Q: The target is a bacterial HigA family addiction module antidote protein.

Target sequence: MEMYDPPSPGEFINTVYLEPAGLSYIDCAQSLGLPPSTLEQILDGSQSITPELAEKLSHGLGSSPESWLRMQEVYDAWQRRISVAGNVVK

Starting minibinder: QKYKKIIKLFEKAKEQMPEEDRPKIEAMIEILKALDKLEENEEEKDSKSSKELKIIIIQAAPELYLPLYFNYKQ

The predicted pose of the binder on its target:
Amino acid sequence: MEMYDPPSPGEFINTVYLEPAGLSYIDCAQSLGLPPSTLEQILDGSQSITPELAEKLSHGLGSSPESWLRMQEVYDAWQRRISVAGNVVK
Amino acid sequence: QKYKKIIKLFEKAKEQMPEEDRPKIEAMIEILKALDKLEENEEEKDSKSSKELKIIIIQAAPELYLPLYFNYKQ
Repeated sequence: MEMYDPPSPGEFINTVYLEPAGLSYIDCAQSLGLPPSTLEQILDGSQSITPELAEKLSHGLGSSPESWLRMQEVYDAWQRRISVAGNVVK
Repeated sequence: QKYKKIIKLFEKAKEQMPEEDRPKIEAMIEILKALDKLEENEEEKDSKSSKELKIIIIQAAPELYLPLYFNYKQ
């Protein structure tokens, strides 16, 4: 079954890691070895998780690069479904 | 600071799983609820138990979604 309303990787990072710890994205980006602007773009959804970003996320936040890439793929599939549904209905 | 958003995220994922796959995510939800309860007590907020639970959540969180992604293609 395709996932309904999955979090984006950015939404997941914010909800699971940043908000509970009260951690700024600037501090998080420094820990990940990312430019703060890059992490900001991940968090707002304007930057998709590339294999290189997945490596950095897994190294700094845990899990695996494969997990981060899969999360992005599932989110993209969801976004496509709601975009197609909106066009068809209208 | 509360873990309500994480619990809601995992409950949504659980509802989309076959019942045989739910025990791991249900266990994590119970851990999150216990952590939320500990965090309501200001003295327990930075306890050893609270920090250990946070590490468990951080390490497990993306992997709780993975069964949906990798095993769903049956």

A: Every structure and binding effect discussed here is a computed prediction, not a measurement.

Q: The first binder variant has valine in place of Gln16, isoleucine in place of Tyr65 and glutamine in place of Tyr69. On the target, the original glutamine touches Met3 and Tyr4, while the tyrosines cover a patch including Phe12 and Met71. Does it gain or lose affinity?

A: It loses predicted affinity. No reliable pose emerges to show which mutation matters, and the starting design remains the parent sequence.

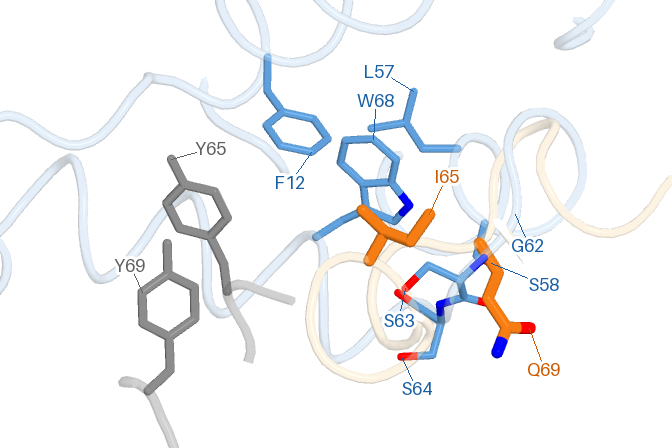
Isoleucine in place of Tyr65 and glutamine in place of Tyr69 are overlaid on the parent pose near target Phe12 and Trp68, with old side chains gray, new ones orange and target residues blue. Each close-up shows one of several predicted models, with close polar atoms joined by dashes; the description keeps to bonds found in a majority of the models.

Q: Binder Lys5 forms a salt bridge with target Glu19. True or false: tryptophan in place of Lys5, isoleucine in place of Gln16, phenylalanine in place of Tyr65 and glutamine in place of Tyr69 favor binding.

A: False; they are predicted to disfavor it strongly. Removing the salt bridge may contribute, but the pose is uncertain.

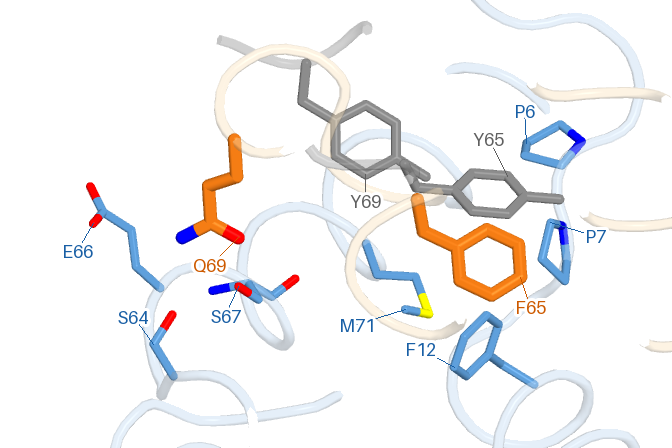
Phenylalanine in place of Tyr65 and glutamine in place of Tyr69, overlaid near target Phe12 and Met71.

Q: What happens with glutamate in place of Leu9, valine in place of Ala13 and alanine in place of Pro62? Leu9 and Pro62 both rest against target Phe12; Ala13 grazes target Met3.

A: Predicted binding deteriorates sharply, with no dependable pose. A charge plausibly suits that nonpolar patch poorly.

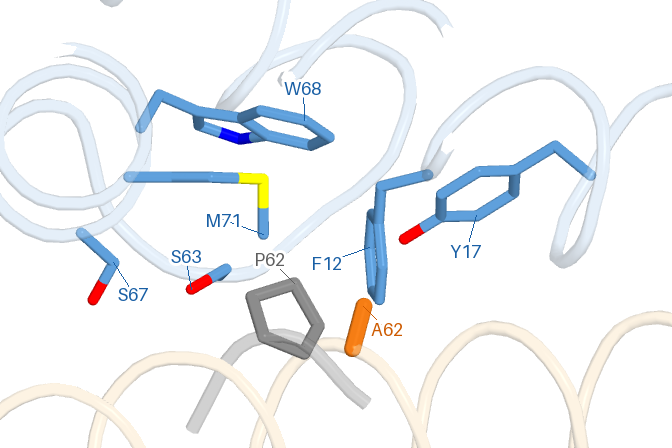
Alanine in place of Pro62, near target Phe12 and Trp68.

Q: Are leucine in place of Gln1, glutamate in place of Lys12 and arginine in place of Phe70 deleterious? Gln1 has no steady partner, Lys12 pairs with target Asp5, and Phe70 meets target Glu66 and Arg70.

A: Yes, the combination is predicted to be deleterious. The pose is unresolved, though glutamate might repel target Asp5.

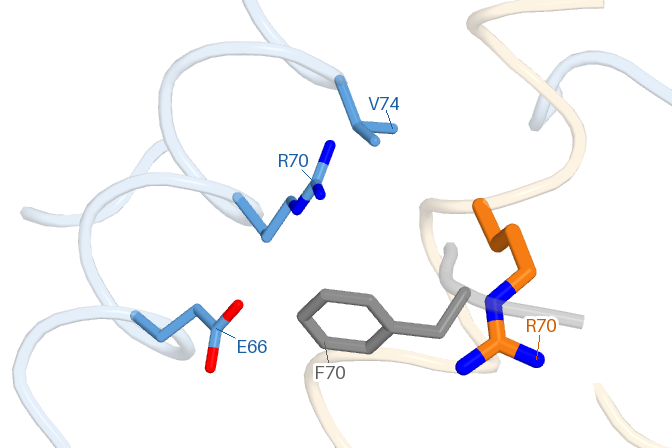
Arginine in place of Phe70, overlaid near target Glu66 and Arg70.

Q: Do phenylalanine in place of Tyr3, isoleucine in place of Leu9, alanine in place of Glu63 and leucine in place of Tyr65 improve binding? Tyr3 touches target Pro20, Glu63 brushes target Ser63, and the others share target Pro7 and Phe12.

A: No, modelled binding is worse. Without a trustworthy pose, the cause stays open.

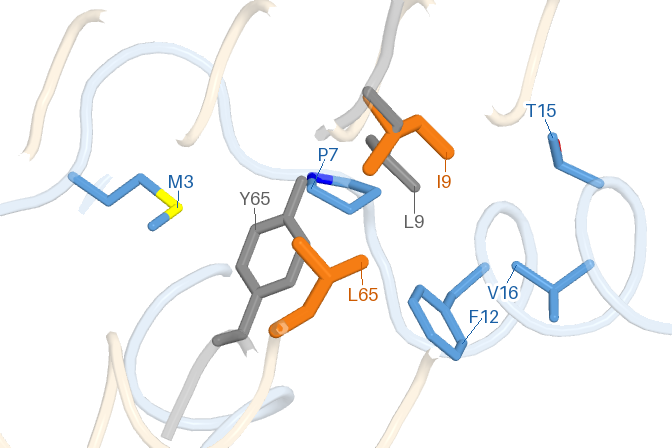
Isoleucine in place of Leu9 and leucine in place of Tyr65, near target Pro7 and Phe12.

Q: Take isoleucine in place of Lys5, phenylalanine in place of Leu9 and isoleucine in place of Phe70, whose respective target partners include Glu19, Phe12 and Arg70. Does this variant bind more or less avidly?

A: Far less avidly, the prediction suggests, and it finds no clear pose. Added hydrophobicity alone seems insufficient.

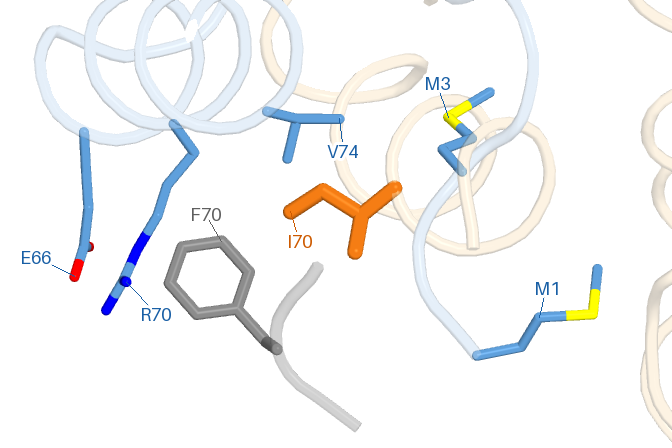
Isoleucine in place of Phe70, overlaid near target Glu66 and Arg70.

Q: Leu66, in the binder's third helix, touches target Ser67. Does methionine in place of Leu66 gain or lose affinity?

A: It gains predicted affinity, and this variant becomes the parent sequence. Methionine keeps target Ser67 and also reaches Phe12, Ser63, Trp68 and Met71. Its longer, flexible chain probably fits a recess that branched leucine cannot fill.

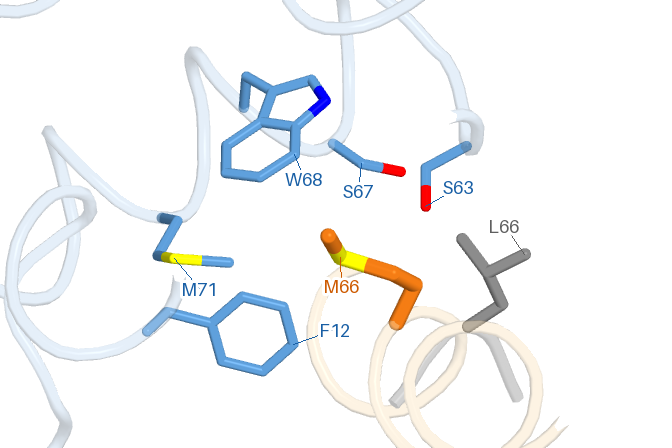
Methionine in place of Leu66, with the old binder overlaid, among target Phe12, Ser67, Trp68 and Met71.

Q: True or false: glutamine in place of Glu63, which only skims target Ser63, favors binding.

A: False; computed binding is about the same, so the parent sequence stays. Glutamine finds no lasting contact, suggesting this position contributes little.

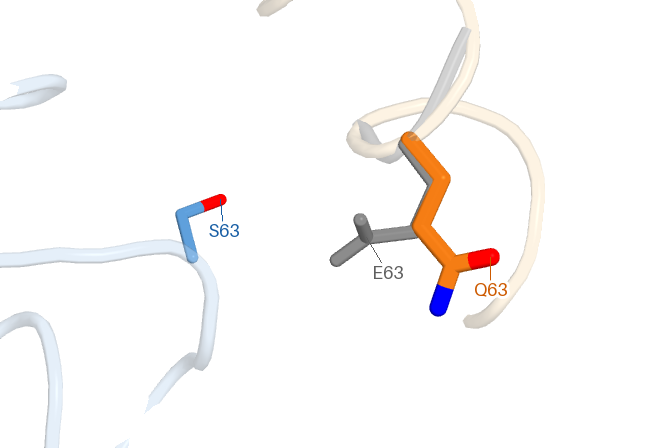
Glutamine in place of Glu63, beside target Ser63.

Q: What happens with arginine in place of Lys5, leucine in place of Ile6, leucine in place of Tyr69 and asparagine in place of Phe70? Lys5 now only grazes target Thr15 and Glu19, Ile6 touches target Thr15 and Val16, and both aromatics lean on target Arg70.

A: Predicted binding improves greatly, making this the parent sequence. The pose shifts, and Arg5 in the binder's first helix forms salt bridges with target Asp5 and Glu11. Leu69 retains target Arg70, Met71 and Val74, while Leu6 and Asn70 largely disengage. Arginine's broad charged group spanning two carboxylates may explain the gain, although no mutation is isolated.

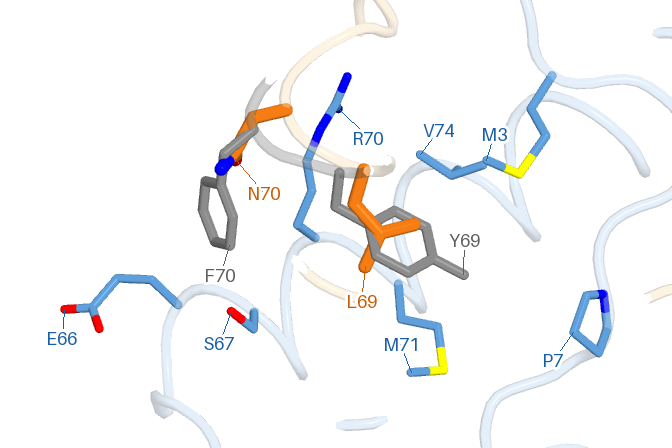
Leucine in place of Tyr69 and asparagine in place of Phe70, near target Arg70, Met71 and Val74.

Q: Are leucine in place of Ile58, glutamine in place of Ala60 and histidine in place of Tyr72 deleterious? Ile58 touches target Tyr17, Pro20 and Ala21, Ala60 has no regular partner, and Tyr72 lies against the target's first three residues.

A: No, they are predicted to be advantageous, and all join the parent sequence. Leu58 keeps the same partners, while Gln60 and His72 make no steady target contact, so the contacts do not explain the gain.

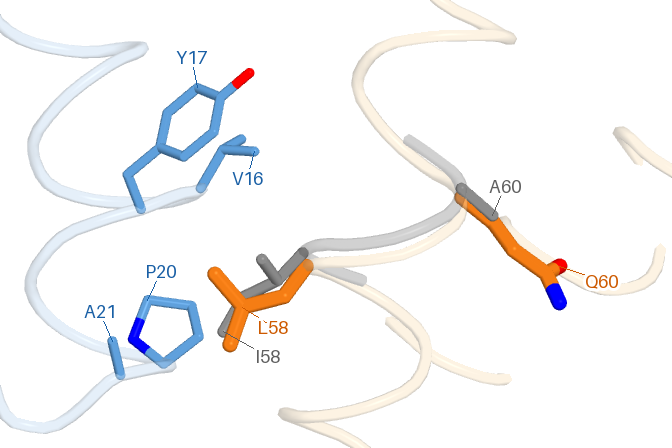
Leucine in place of Ile58 and glutamine in place of Ala60, with target Tyr17, Pro20 and Ala21.

Q: Is affinity gained or lost with arginine in place of Lys2, valine in place of Leu53 and phenylalanine in place of Lys73? Lys2 forms a salt bridge with target Glu19, Leu53 lacks a steady partner, and Lys73 brushes target Arg70.

A: Predicted affinity is lost. Arg2 hydrogen-bonds to the backbone of target Pro20, and Phe73 meets the target's first three residues. The pose shifts, perhaps at a cost, as binder Tyr3 leaves target Thr15.

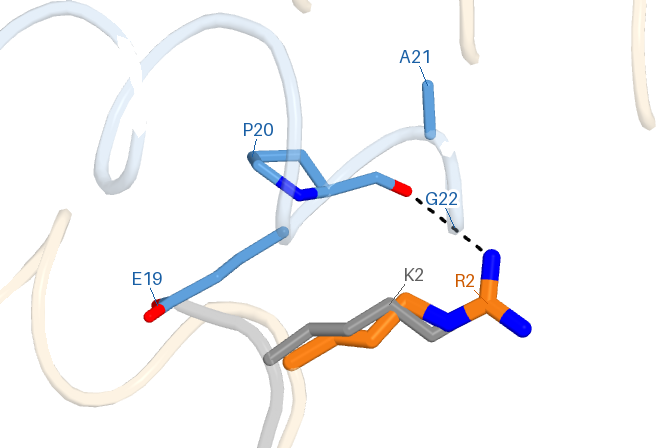
Arginine in place of Lys2, with the old binder overlaid, near target Glu19 and Pro20.

Q: True or false: glutamine in place of Arg5, histidine in place of Leu58 and threonine in place of Lys73 favor binding. Arg5 bridges target Asp5 and Glu11, Leu58 covers target Tyr17, Pro20 and Ala21, and Lys73 is peripheral.

A: False; they strongly disfavor modelled binding. Gln5 and His58 hydrogen-bond to the target's backbone, which probably cannot make up for two lost salt bridges.

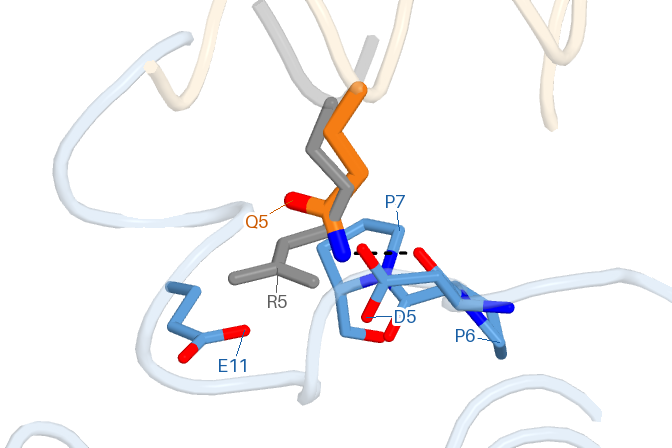
Glutamine in place of Arg5, near target Asp5 and Glu11.

Q: What happens with aspartate in place of Arg5, tryptophan in place of Leu9 and tyrosine in place of Leu68? Beside the arginine's bridges, Leu9 touches target Met3 and Pro6; Leu68 skims target Met3.

A: Expected binding deteriorates severely. In a shifted pose, Trp9 reaches target Pro7 and Glu11 and Tyr68 meets target Met3, but the new aspartate holds nothing. The target's acidic pair likely repels it.

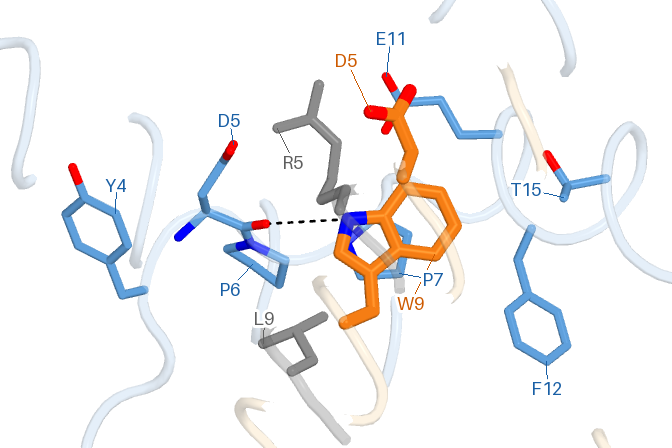
Aspartate in place of Arg5 and tryptophan in place of Leu9, near target Asp5, Pro7 and Glu11.

Q: Binder Ala13 has no stable target contact. Is leucine in place of Ala13 deleterious?

A: Yes, highly so in the prediction. Leucine hardly reaches target Met3, while binder Lys2 loses its salt bridge and Tyr3 its hydrogen bond. The extra bulk may disturb how the first helix sits.

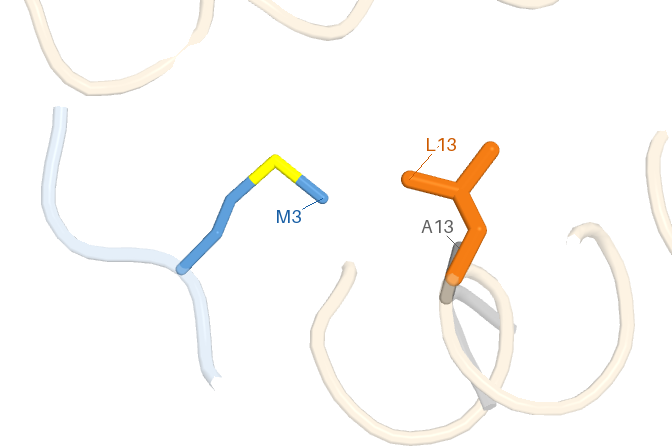
Leucine in place of Ala13, with the old binder overlaid, near target Met3.

Q: Do glycine in place of Tyr3, isoleucine in place of Leu58, arginine in place of Tyr65 and leucine in place of Met66 improve binding? Tyr3 holds target Thr15, Leu58 meets target Tyr17, and the others share target Phe12 and Met71.

A: No, computed binding is much worse, with no credible pose. Putting a charge on the nonpolar patch and losing methionine's reach could both contribute.

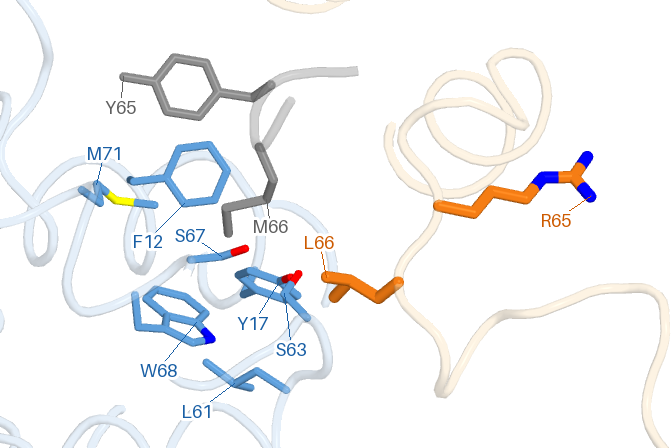
Arginine in place of Tyr65 and leucine in place of Met66, overlaid near target Phe12, Trp68 and Met71.

Q: Consider phenylalanine in place of Arg5, arginine in place of Lys54, phenylalanine in place of Tyr65 and serine in place of Asn71. The first three touch the target's acidic pair, Pro20 and Phe12 respectively; Asn71 is unengaged. Is binding more or less avid?

A: Much less avid, by prediction. Phe65 keeps tyrosine's partners and Arg54 adds a hydrogen bond to target Pro20, but Phe5 cannot form salt bridges, the likeliest cost.

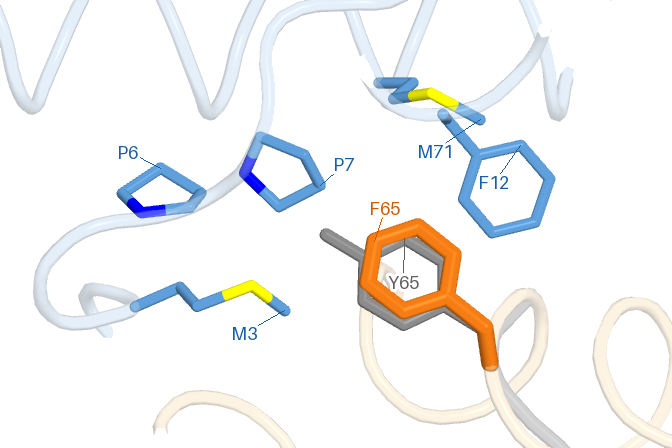
Phenylalanine in place of Tyr65, among target Met3, Pro7, Phe12 and Met71.

Q: Does affinity rise or fall with alanine in place of Lys2, isoleucine in place of Leu9, serine in place of Pro62 and alanine in place of Leu68? Lys2 pairs with target Glu19, Pro62 rests on target Val16 and Tyr17, and both leucines lie by target Met3.

A: Predicted affinity falls steeply. Ser62 hydrogen-bonds to target Tyr17 and Ile9 meets target Pro7, but the shifted pose and missing lysine salt bridge may outweigh that.

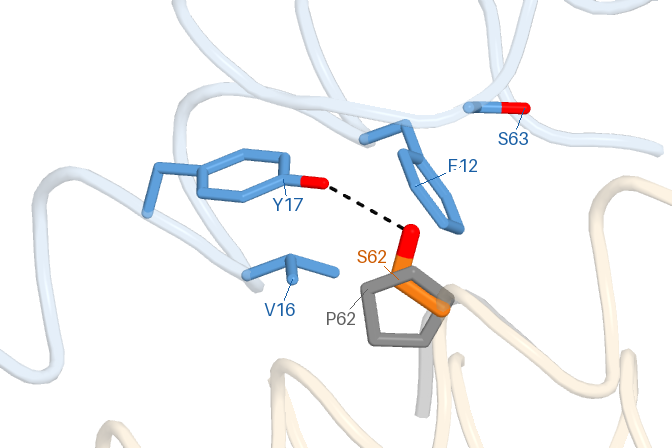
Serine in place of Pro62, near target Phe12, Val16 and Tyr17.

Q: True or false: valine in place of Leu53, lysine in place of Gln59 and phenylalanine in place of Lys73 favor binding. Lys73 grazes target Arg70; the others have no steady partner.

A: False; they are expected to disfavor it. Phe73 again meets the target's first three residues as the pose shifts. Losing the salt bridge from binder Lys2 and the hydrogen bond from Tyr3 may be the price.

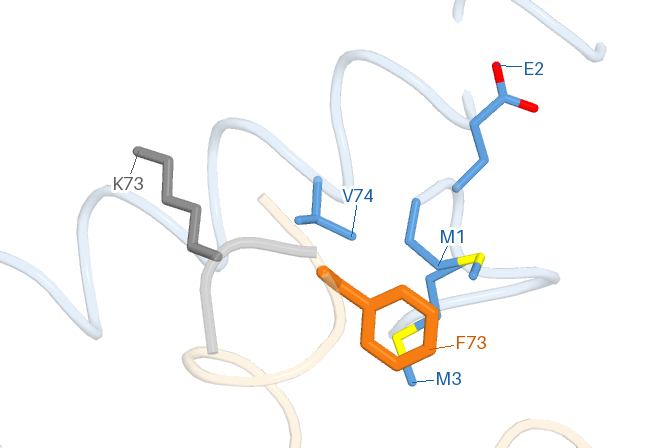
Phenylalanine in place of Lys73, with the old binder overlaid, near target Met1, Glu2 and Met3.

Q: Which design comes out best overall?

A: The one carrying Arg5, Leu6, Leu58, Gln60, Met66, Leu69, Asn70 and His72. It is predicted to bind far better than the start, with a confidently modelled interface.

Final sequence: QKYKRLIKLFEKAKEQMPEEDRPKIEAMIEILKALDKLEENEEEKDSKSSKELKIIILQQAPELYMPLLNNHKQ

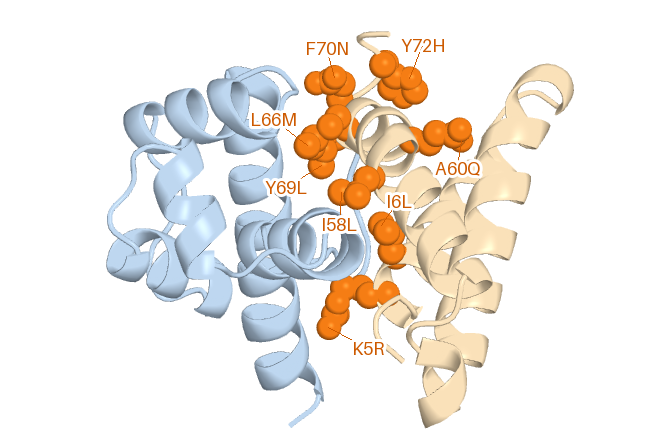
The final complex, with the target pale blue, the binder pale orange and side chains that differ from the start as orange spheres.

Q: What does this target want from a binder?

A: The predictions favor a largely nonpolar face on the third helix. Flexible Met66, the only gain traced to a single mutation, joins aromatic Tyr65 against target Phe12 and Met71. On one side, Leu58 and Pro62 cover target Tyr17; on the other, Leu69 reaches target Val74.

They also favor arginine at binder position 5, facing target Asp5 and Glu11. Nearby, Lys2 pairs with target Glu19, Tyr3 hydrogen-bonds to the backbone of target Thr15, and Leu9 covers target Met3 and Pro6.

They argue against bulk at binder position 13 and, less directly because the mutations come in groups, against neutral or acidic replacements for Arg5, charges at positions 9 and 65, and new contacts at the tail that come with a displaced interface.